# Mutating a minibinder against a 2'-5' RNA ligase family protein

A valine on a β-strand of the target, a 2'-5' RNA ligase family protein, meets both the N-terminal loop and two helices of the 85-residue starting minibinder. All structures and binding effects described here come from computation, not measurement.

Target sequence: MRNLIMVAFAEPVAEGQEFRRTDWPLHITLVRFDVGNDGDTARFAGLAEMPAKQALGTVLAVGGDDRFGRQGSVPVSLVEADPALQALHDSLVQAVEQVSGRVASPHHTRRNFRPHVSHHGDKRLNQGDAVVLGQIALVDMAPDGNHTIRRILELWELRK

Starting binder: MLKTTVLRSKYVKREDLAELIQIVKAGGGSEEVERALREIAKRRGLTEEEKLEMMIEVFEFFLSLGFPDDFREALEELKRLRASS

Computed backbone of the complex, before any changes:
Amino acid sequence: MRNLIMVAFAEPVAEGQEFRRTDWPLHITLVRFDVGNDGDTARFAGLAEMPAKQALGTVLAVGGDDRFGRQGSVPVSLVEADPALQALHDSLVQAVEQVSGRVASPHHTRRNFRPHVSHHGDKRLNQGDAVVLGQIALVDMAPDGNHTIRRILELWELRK
Amino acid sequence: MLKTTVLRSKYVKREDLAELIQIVKAGGGSEEVERALREIAKRRGLTEEEKLEMMIEVFEFFLSLGFPDDFREALEELKRLRASS
């Protein structure tokens, strides 16, 4: 079983970059999911390419603050609804289903998608910020079975 | 301080940024972006100093997004103009 996530990074990252699970660059989670094996991972990446490329260059607005998680323990900046961002999310959820993957939080998908950027102390986005979807990534949540690190498997970028 | 895909500007609005992004998505370079910025400055009534600051902000932003060569040369010329005024 492979634990995967699609994100849009709001900080510069590089293909193959690793980071600790406590040290995420700022990002918008698009969909978190599991697939059965490496073959399904590769199939998903192939299906994600066109939706990712179509969404690159979208300009988003950061809205107000909110608190997510049990007991409101996770402070976040909300991202205002955007049709291109929604279409990206919907297409990625469909791609997970097409590879017989399992969405981690199915009750927060499609119409219930709530895009946001979690705060990491003082590292945060602020209301009124304009965010360009410049880097969309497929990230391994447990590379080589190690749940303490994350690894960027695929990176789609606006430049070119 | 945050070098990201975020532009914080008192001159460039979100709709302006979307316009500029479409130029580079279509293959435009620094010349096309500069022309669009001059039109934005006109319709917002910016002074010459404000226009120059806006142009520098945007060119630095496009460099941070990975559009280096064309924008770098243009940015250095803009900075020379600011220093001489």
């Amino acid at each position: 079983m492979r634990n995967l996530i699609m994100v849009a990074f709001a900080e510069p990252v590089a293909e193959g970059q690793e980071f600790r699970r406590t040290d995420w660059p700022l990002h918008i989670t698009l969909v978190r999911f599991d697939v059965g094996n490496d073959g399904d991972t590769a199939r998903f990446a192939g299906l994600a390419e066109m939706p990712a490329k179509q969404a690159l260059g979208t300009v988003l607005a950061v809205g107000g603050d909110d608190r997510f998680g049990r007991q409101g323990s996770v402070p976040v900046s909300l991202v205002e609804a955007d049709p291109a961002l929604q279409a990206l999310h919907d297409s990625l959820v469909q791609a997970v289903e097409q590879v017989s993957g399992r969405v981690a939080s199915p009750h927060h998908t499609r119409r219930n998608f709530r895009p946001h950027v979690s705060h990491h102390g003082d590292k945060r986005l602020n209301q009124g910020d304009a965010v360009v979807l410049g880097q969309i990534a497929l990230v391994d949540m447990a590379p080589d079975g190690n749940h303490t690190i994350r690894r960027i498997l695929e990176l789609w970028e606006l430049r070119k | 301080m945050l070098k990201t895909t975020v532009l914080r500007s008192k001159y460039v609005k979100r709709e302006d940024l979307a316009e500029l992004i479409q130029i580079v998505k279509a293959g435009g370079g620094s010349e096309e972006v500069e022309r669009a910025l001059r039109e934005i400055a006109k319709r917002r009534g910016l002074t010459e100093e404000e226009k120059l600051e806006m142009m520098i902000e945007v060119f630095e932003f496009f460099l941070s997004l990975g559009f280096p060569d064309d924008f770098r040369e243009a940015l250095e010329e803009l900075k020379r103009l600011r220093a001489s005024s």

That valine is Val132. The binder's loop runs along its strand, hydrogen bonding to the backbone at Val132 and Ala130 and forming a salt bridge with Asp129, while the binder's first helix covers the target's Gly57, Val59 and Leu158. Each round mutates the binder and is compared with the baseline, the best design so far.

## Round 1

Leu7→Phe leaves predicted binding essentially unchanged and is not kept. Either residue at this loop position holds the target's Ala130 through a backbone hydrogen bond, which does not directly involve the side chain.

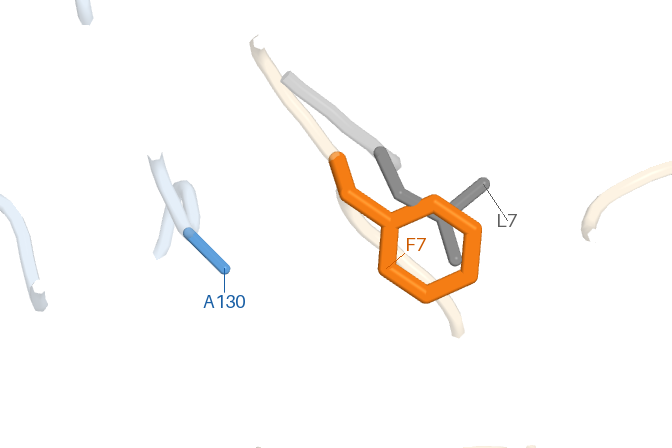
Leu7→Phe beside the target's Ala130, with the old side chain gray, the new one orange and target residues blue. The close-ups each come from a single predicted structure, whose polar contacts are dashed; the discussion ignores those that don't recur across predictions.

## Round 2

With Val6→Leu + Arg8→Phe + Phe61→His, the modelled interface deteriorates. Previously, Val6 and Arg8 met the target's Asp129 and Phe61 lay against its Val132. Phenylalanine cannot replace the arginine's salt bridge, but the variant's placement is too uncertain to read new contacts or blame one mutation.

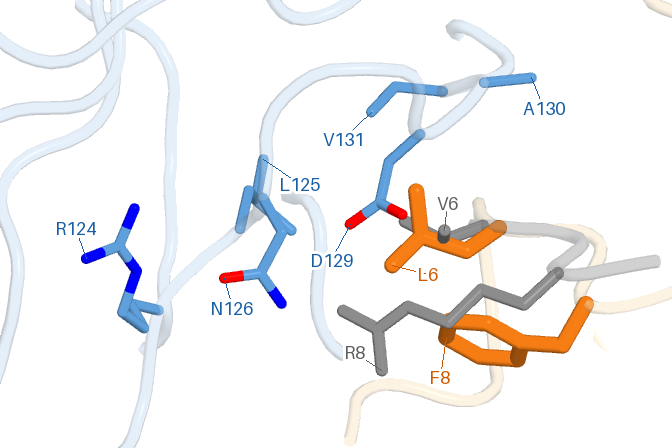
Val6→Leu + Arg8→Phe near the target's Leu125, Asp129 and Val131.

## Round 3

Val6→Ala is predicted to bind more tightly and becomes the baseline. Alanine still touches the target's Asp129, while the binder's Leu2, Thr4 and Thr5 gain packing against Lys123, Leu125 and Ala10, respectively. The smaller side chain probably lets the loop settle more snugly.

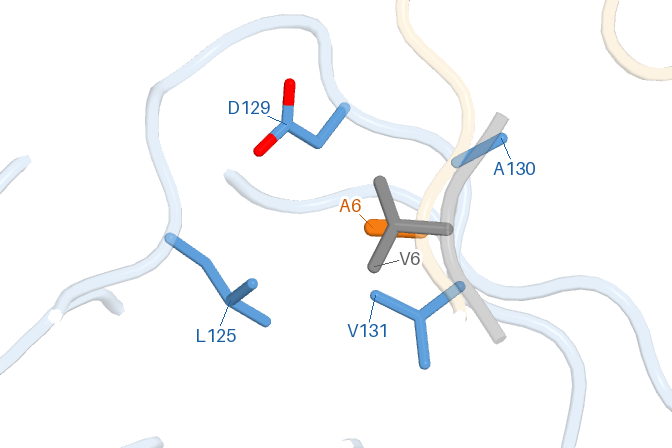
Val6→Ala beside the target's Leu125, Asp129 and Val131.

## Round 4

Ala6→Arg has a strongly negative predicted effect. Beyond alanine's contact with the target's Asp129, arginine adds a salt bridge to it, packing on Leu125 and a hydrogen bond to the Arg124 backbone. However, the binder's Leu2 leaves Lys123 and its Thr5 leaves Pro12, suggesting that the long side chain displaces the loop.

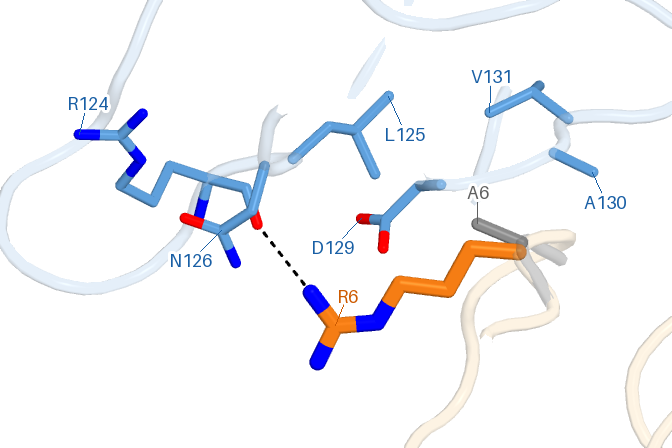
Ala6→Arg among the target's Arg124, Leu125 and Asp129.

## Round 5

Leu2→Ile + Arg8→Gln + Lys25→Asn weakens predicted binding. Ile2 keeps the contact with the target's Lys123 and adds Glu11, but neutral Gln8 offers Asp129 a hydrogen bond in place of a salt bridge. In the first helix, the shorter Asn25 loses lysine's bond to the target's Leu56 backbone and only grazes Leu158. Either loss could contribute.

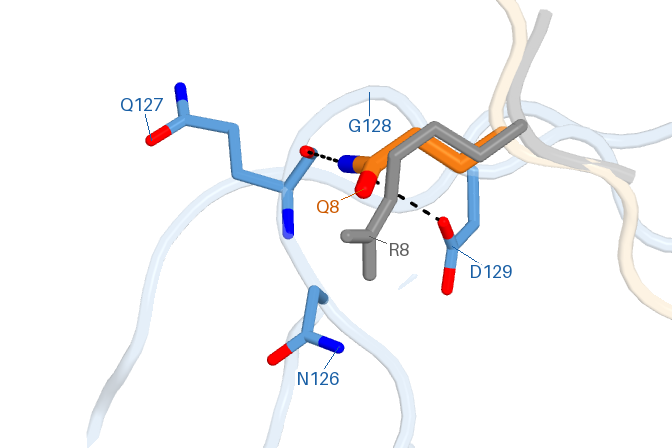
Arg8→Gln beside the target's Asn126 and Asp129.

## Round 6

After Leu7→Phe + Arg14→Ala + Gln22→Glu, the modelled interface deteriorates. Phe7 keeps the backbone bond, and position 22 has no lasting target contact in either form. The clearest loss is in the first helix, where Arg14 lay across the target's Val59 and Ala61 and alanine scarcely reaches Val59, though this round cannot isolate it.

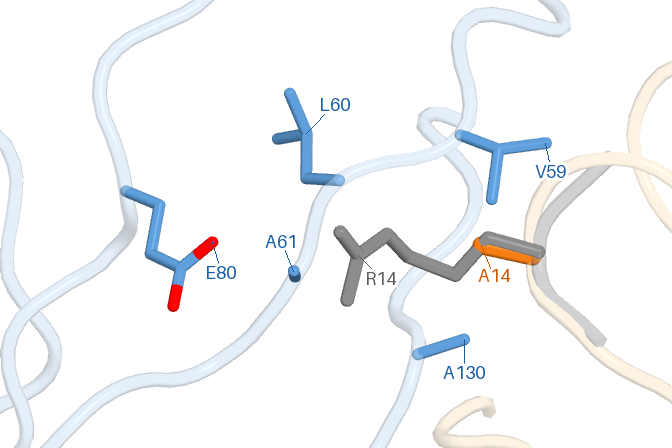
Arg14→Ala near the target's Val59 and Ala61.

## Round 7

For Lys3→Arg + Thr4→Gln + Arg8→Lys, the predicted effect is negative. Arg3 makes firmer contact with the target's Pro12, but Gln4 gives up threonine's packing on Leu125. Lys8 bonds to the target's Gln127 backbone and forms no salt bridge with Asp129, so positive charge alone may not reproduce the reach and geometry of arginine.

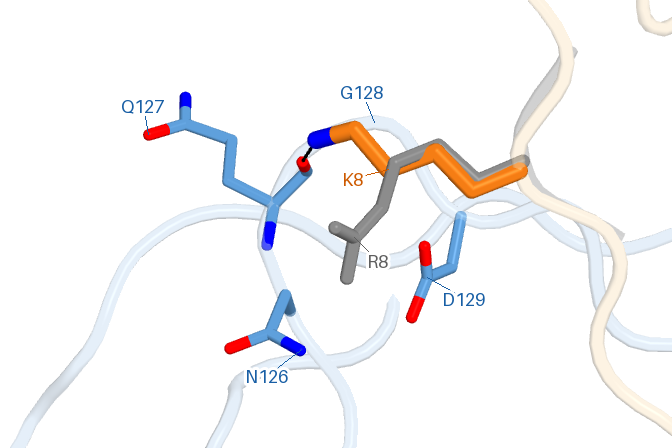
Arg8→Lys beside the target's Gln127 and Asp129.

## Round 8

Thr5→Phe greatly improves the modelled interface and is carried forward. Threonine touched the target's Ala10, Glu11 and Pro12; phenylalanine retains these and extends to Phe9, Gly134 and Gln135, while its backbone bonds to Val132 as well as Ala10. The ring appears to fill a shallow hollow, left open partly because glycine has no side chain.

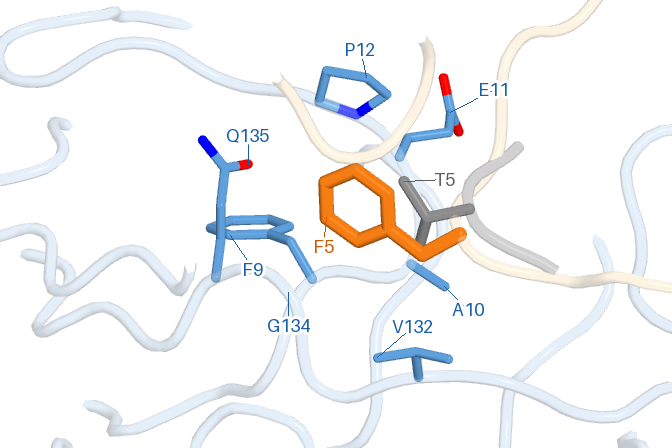
Thr5→Phe among the target's Phe9, Ala10, Pro12, Gly134 and Gln135.

## Round 9

Phe5→Tyr makes no appreciable difference to predicted binding, so phenylalanine stays. Tyrosine loses contact with the target's Phe9 and Glu11 but preserves the backbone bonds and the packing on Ala10, Pro12, Gly134 and Gln135. The shared ring seems to matter more than the hydroxyl.

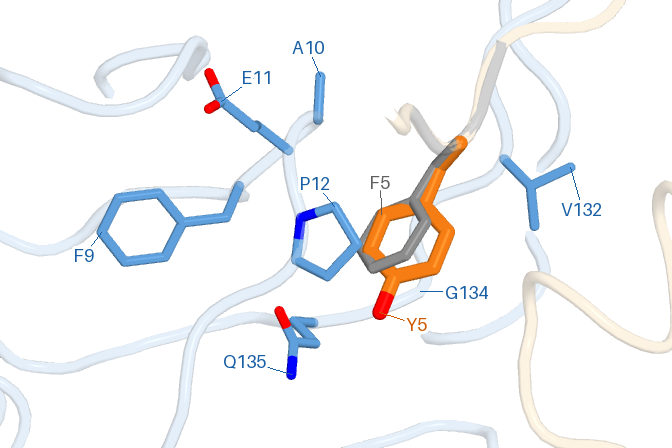
Phe5→Tyr beside the target's Ala10, Pro12, Gly134 and Gln135.

## Round 10

Lys25→Met + Phe61→Tyr + Leu65→Trp is predicted to bind far more weakly. Methionine still rests on the target's Leu158 but cannot donate lysine's hydrogen bond to the Leu56 backbone. In the third helix, Tyr61 largely withdraws from the target's Val132, while Trp65 keeps that contact and adds Leu158, which the binder's Phe67 loses. Crowding and the missing bond are both plausible causes.

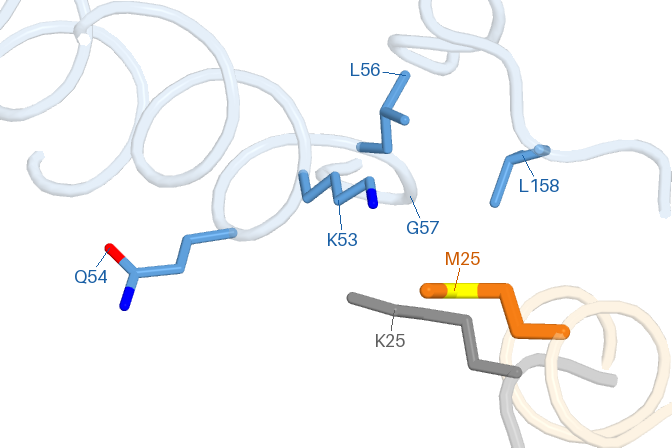
Lys25→Met near the target's Leu56 and Leu158.

## Round 11

Under Phe5→Ser + Ala6→Val + Ile21→Val, the modelled interface deteriorates sharply. Serine bonds to the target's Val132 backbone but retains only Ala10 from the ring's packing partners. Val6 loses the target's Val131, and Val21 in the first helix loses Leu158. The emptied hollow is the likeliest cause, although the effects are not separated.

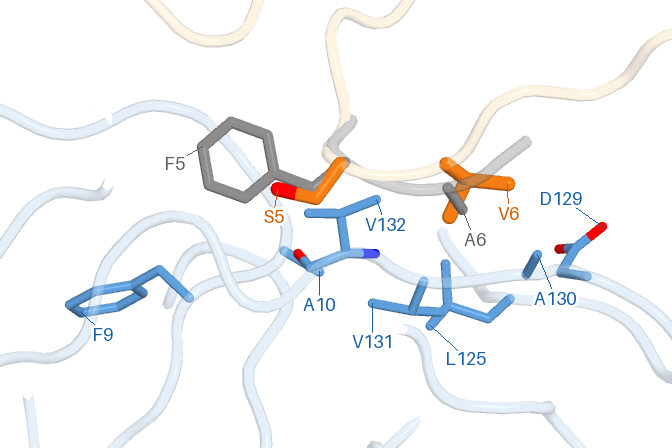
Phe5→Ser + Ala6→Val near the target's Ala10, Asp129 and Val132.

## Round 12

Leu7→Gln has a negative predicted effect. The backbone bond to the target's Ala130 persists, so the contacts do not explain the result. Since phenylalanine was tolerated, a hydrophobic side chain here may help hold the loop against the binder's own body.

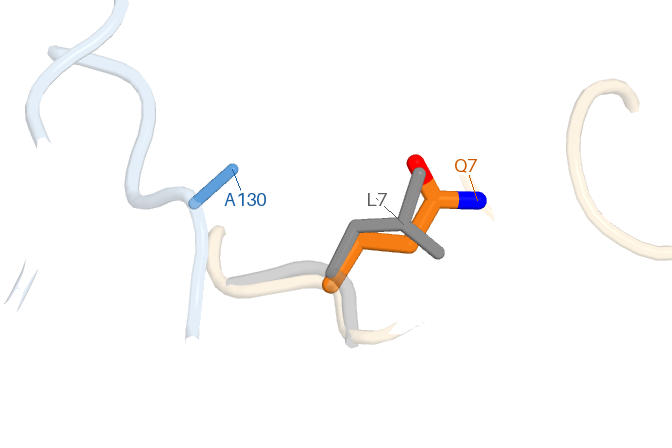
Leu7→Gln beside the target's Ala130.

## Round 13

With Ala6→Ser + Leu7→Met + Leu17→Trp, predicted binding is much weaker. Met7 adds packing on the target's Ala130 and Val132, but Ser6 loses Asp129, and Trp17 keeps Val59 while losing Val132. Tryptophan may be too bulky for this face of the first helix, though its share is unknown.

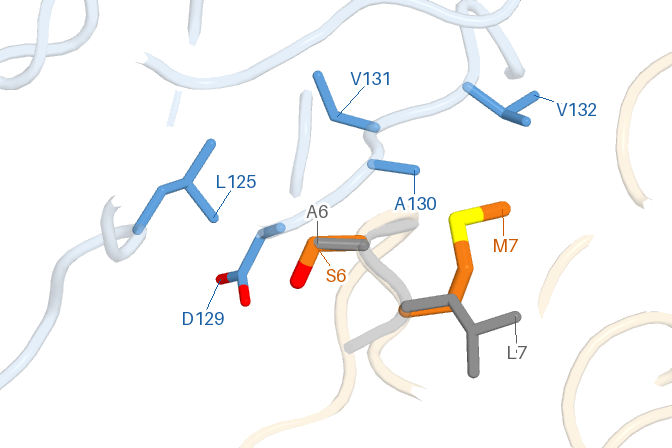
Ala6→Ser + Leu7→Met along the target's Asp129, Ala130, Val131 and Val132.

## Round 14

Phe5→Ser + Ala6→Val + Lys25→Arg makes the modelled interface deteriorate steeply. Arg25 preserves lysine's contacts and adds a bond to the target's Lys53 backbone, and Val6 trades Val131 for Leu125. Ser5 again packs only against Ala10. The resemblance to round 11 points to the shared loop mutations.

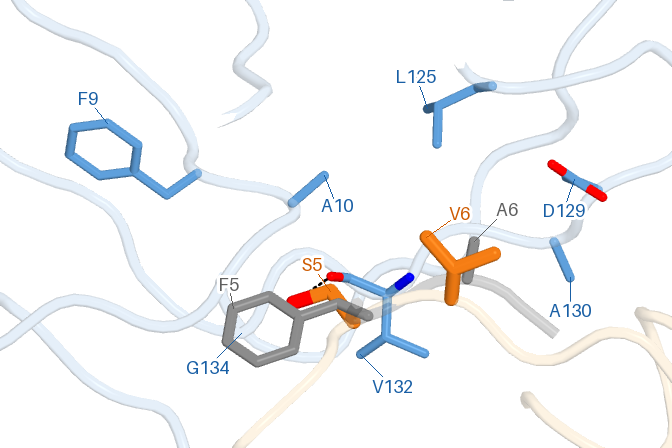
Phe5→Ser + Ala6→Val near the target's Ala10, Leu125 and Asp129.

## Round 15

The predicted effect of Leu7→Arg is strongly negative. The backbone bond to the target's Ala130 disappears, arginine merely brushes Asp129, and the binder's Ala6 loses that aspartate. A charged side chain apparently unseats this stretch of loop, consistent with the hydrophobic preference inferred in round 12.

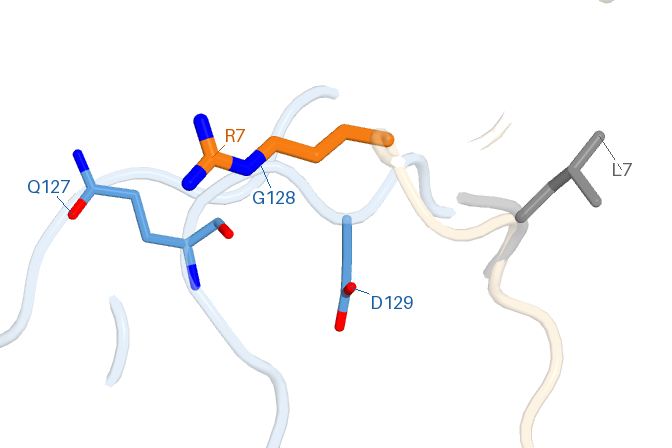
Leu7→Arg near the target's Gln127, Gly128 and Asp129, with the old binder superimposed on the new pose.

## Round 16

Phe5→Val is predicted to bind much more weakly. Of the ring's target partners, valine holds only Ala10, and the backbone bond to Val132 is lost. The binder's Leu2 and Lys3 also shed contacts. This single mutation suggests that the hollow needs the breadth of a ring, not just a nonpolar group.

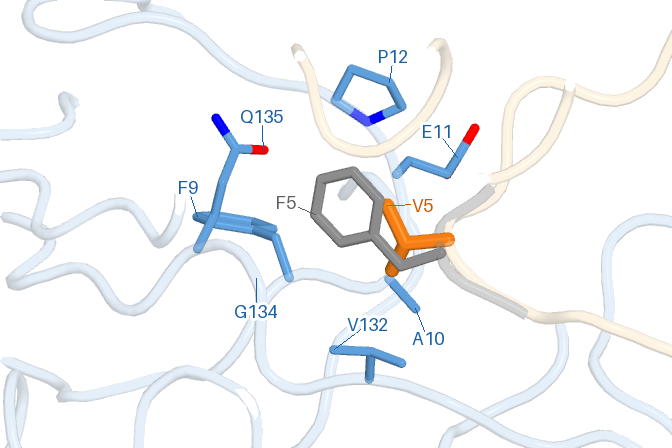
Phe5→Val beside the target's Ala10, Pro12, Val132 and Gly134.

## Round 17

With Leu7→Phe + Ile21→Val + Leu63→Val, the modelled interface improves, and all three enter the baseline. Phe7 keeps its bond to the target's Ala130, Val21 keeps Gly57 and Val132 but releases Leu158, and position 63 in the third helix stays clear of the target. Elsewhere, the binder's Ala18 reaches Val59, and its Arg8 and Lys25 gain bonds to the Gln127 and Lys53 backbones. A subtle reseating may be responsible, but no one mutation can take the credit.

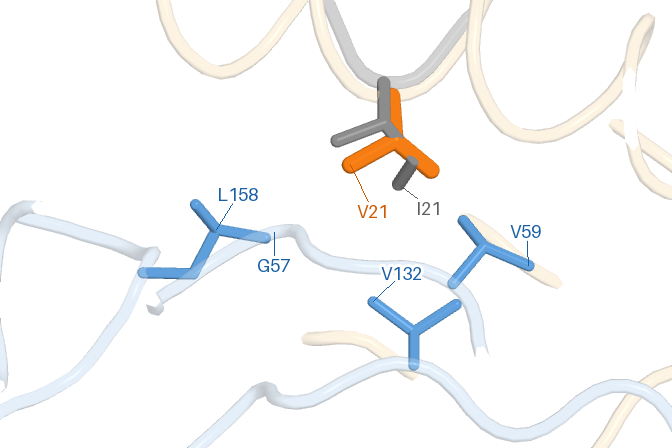
Ile21→Val among the target's Gly57, Val59, Val132 and Leu158.

## Round 18

Arg14→Ala, this time alone, weakens predicted binding. As in round 6, the packing on the target's Val59 and Ala61 shrinks to a glancing contact with Val59. With no salt bridge recorded for this arginine, its value probably lies in its long stem covering a nonpolar patch.

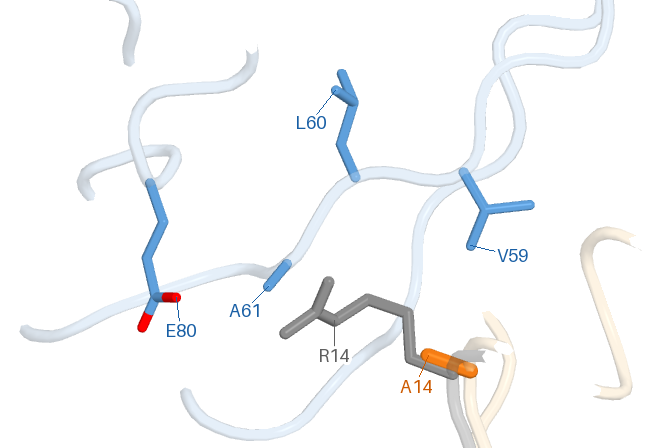
Arg14→Ala near the target's Val59 and Ala61.

## The final design

The best design is that of round 17, carrying Thr5→Phe + Val6→Ala + Leu7→Phe + Ile21→Val + Leu63→Val. Its interface is modelled with confidence, and it is predicted to bind far more tightly than the starting design.

Final binder: MLKTFAFRSKYVKREDLAELVQIVKAGGGSEEVERALREIAKRRGLTEEEKLEMMIEVFEFFVSLGFPDDFREALEELKRLRASS

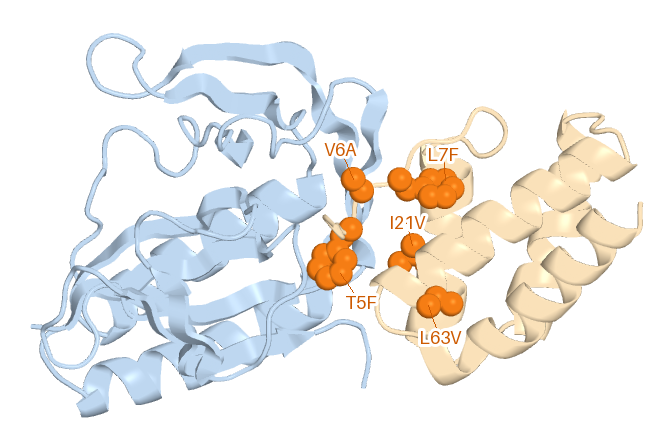
The final complex, with the target pale blue, the binder pale orange and side chains that differ from the start as orange spheres.

## What the target wants from a binder

The predictions favor a loop that bonds to the target's backbone at Ala10, Ala130 and Val132. Binder position 5 is best filled by an aromatic ring, phenylalanine or tyrosine, lying between the target's Pro12 and Gly134. Position 6 favors small alanine, and position 7 hydrophobic leucine or phenylalanine. Arginine at position 8 supplies the salt bridge to the target's Asp129, although it was only ever replaced alongside other mutations.

In the helices, the predictions favor the long side chain of Arg14 over the target's Val59 and Ala61. Less directly, they support a long hydrogen bond donor at binder position 25 for the target's Leu56 backbone, and the nonpolar Leu17, Val21, Phe61, Leu65 and Phe67 over its Val59, Val132 and Leu158.

They disfavor small side chains at binder positions 5 and 14, arginine at 6, and polar or charged residues at 7; tryptophan at 17 or 65 is suspect, though only from combined mutations. Even a new salt bridge can accompany weaker predicted binding when the surrounding loop loses its fit.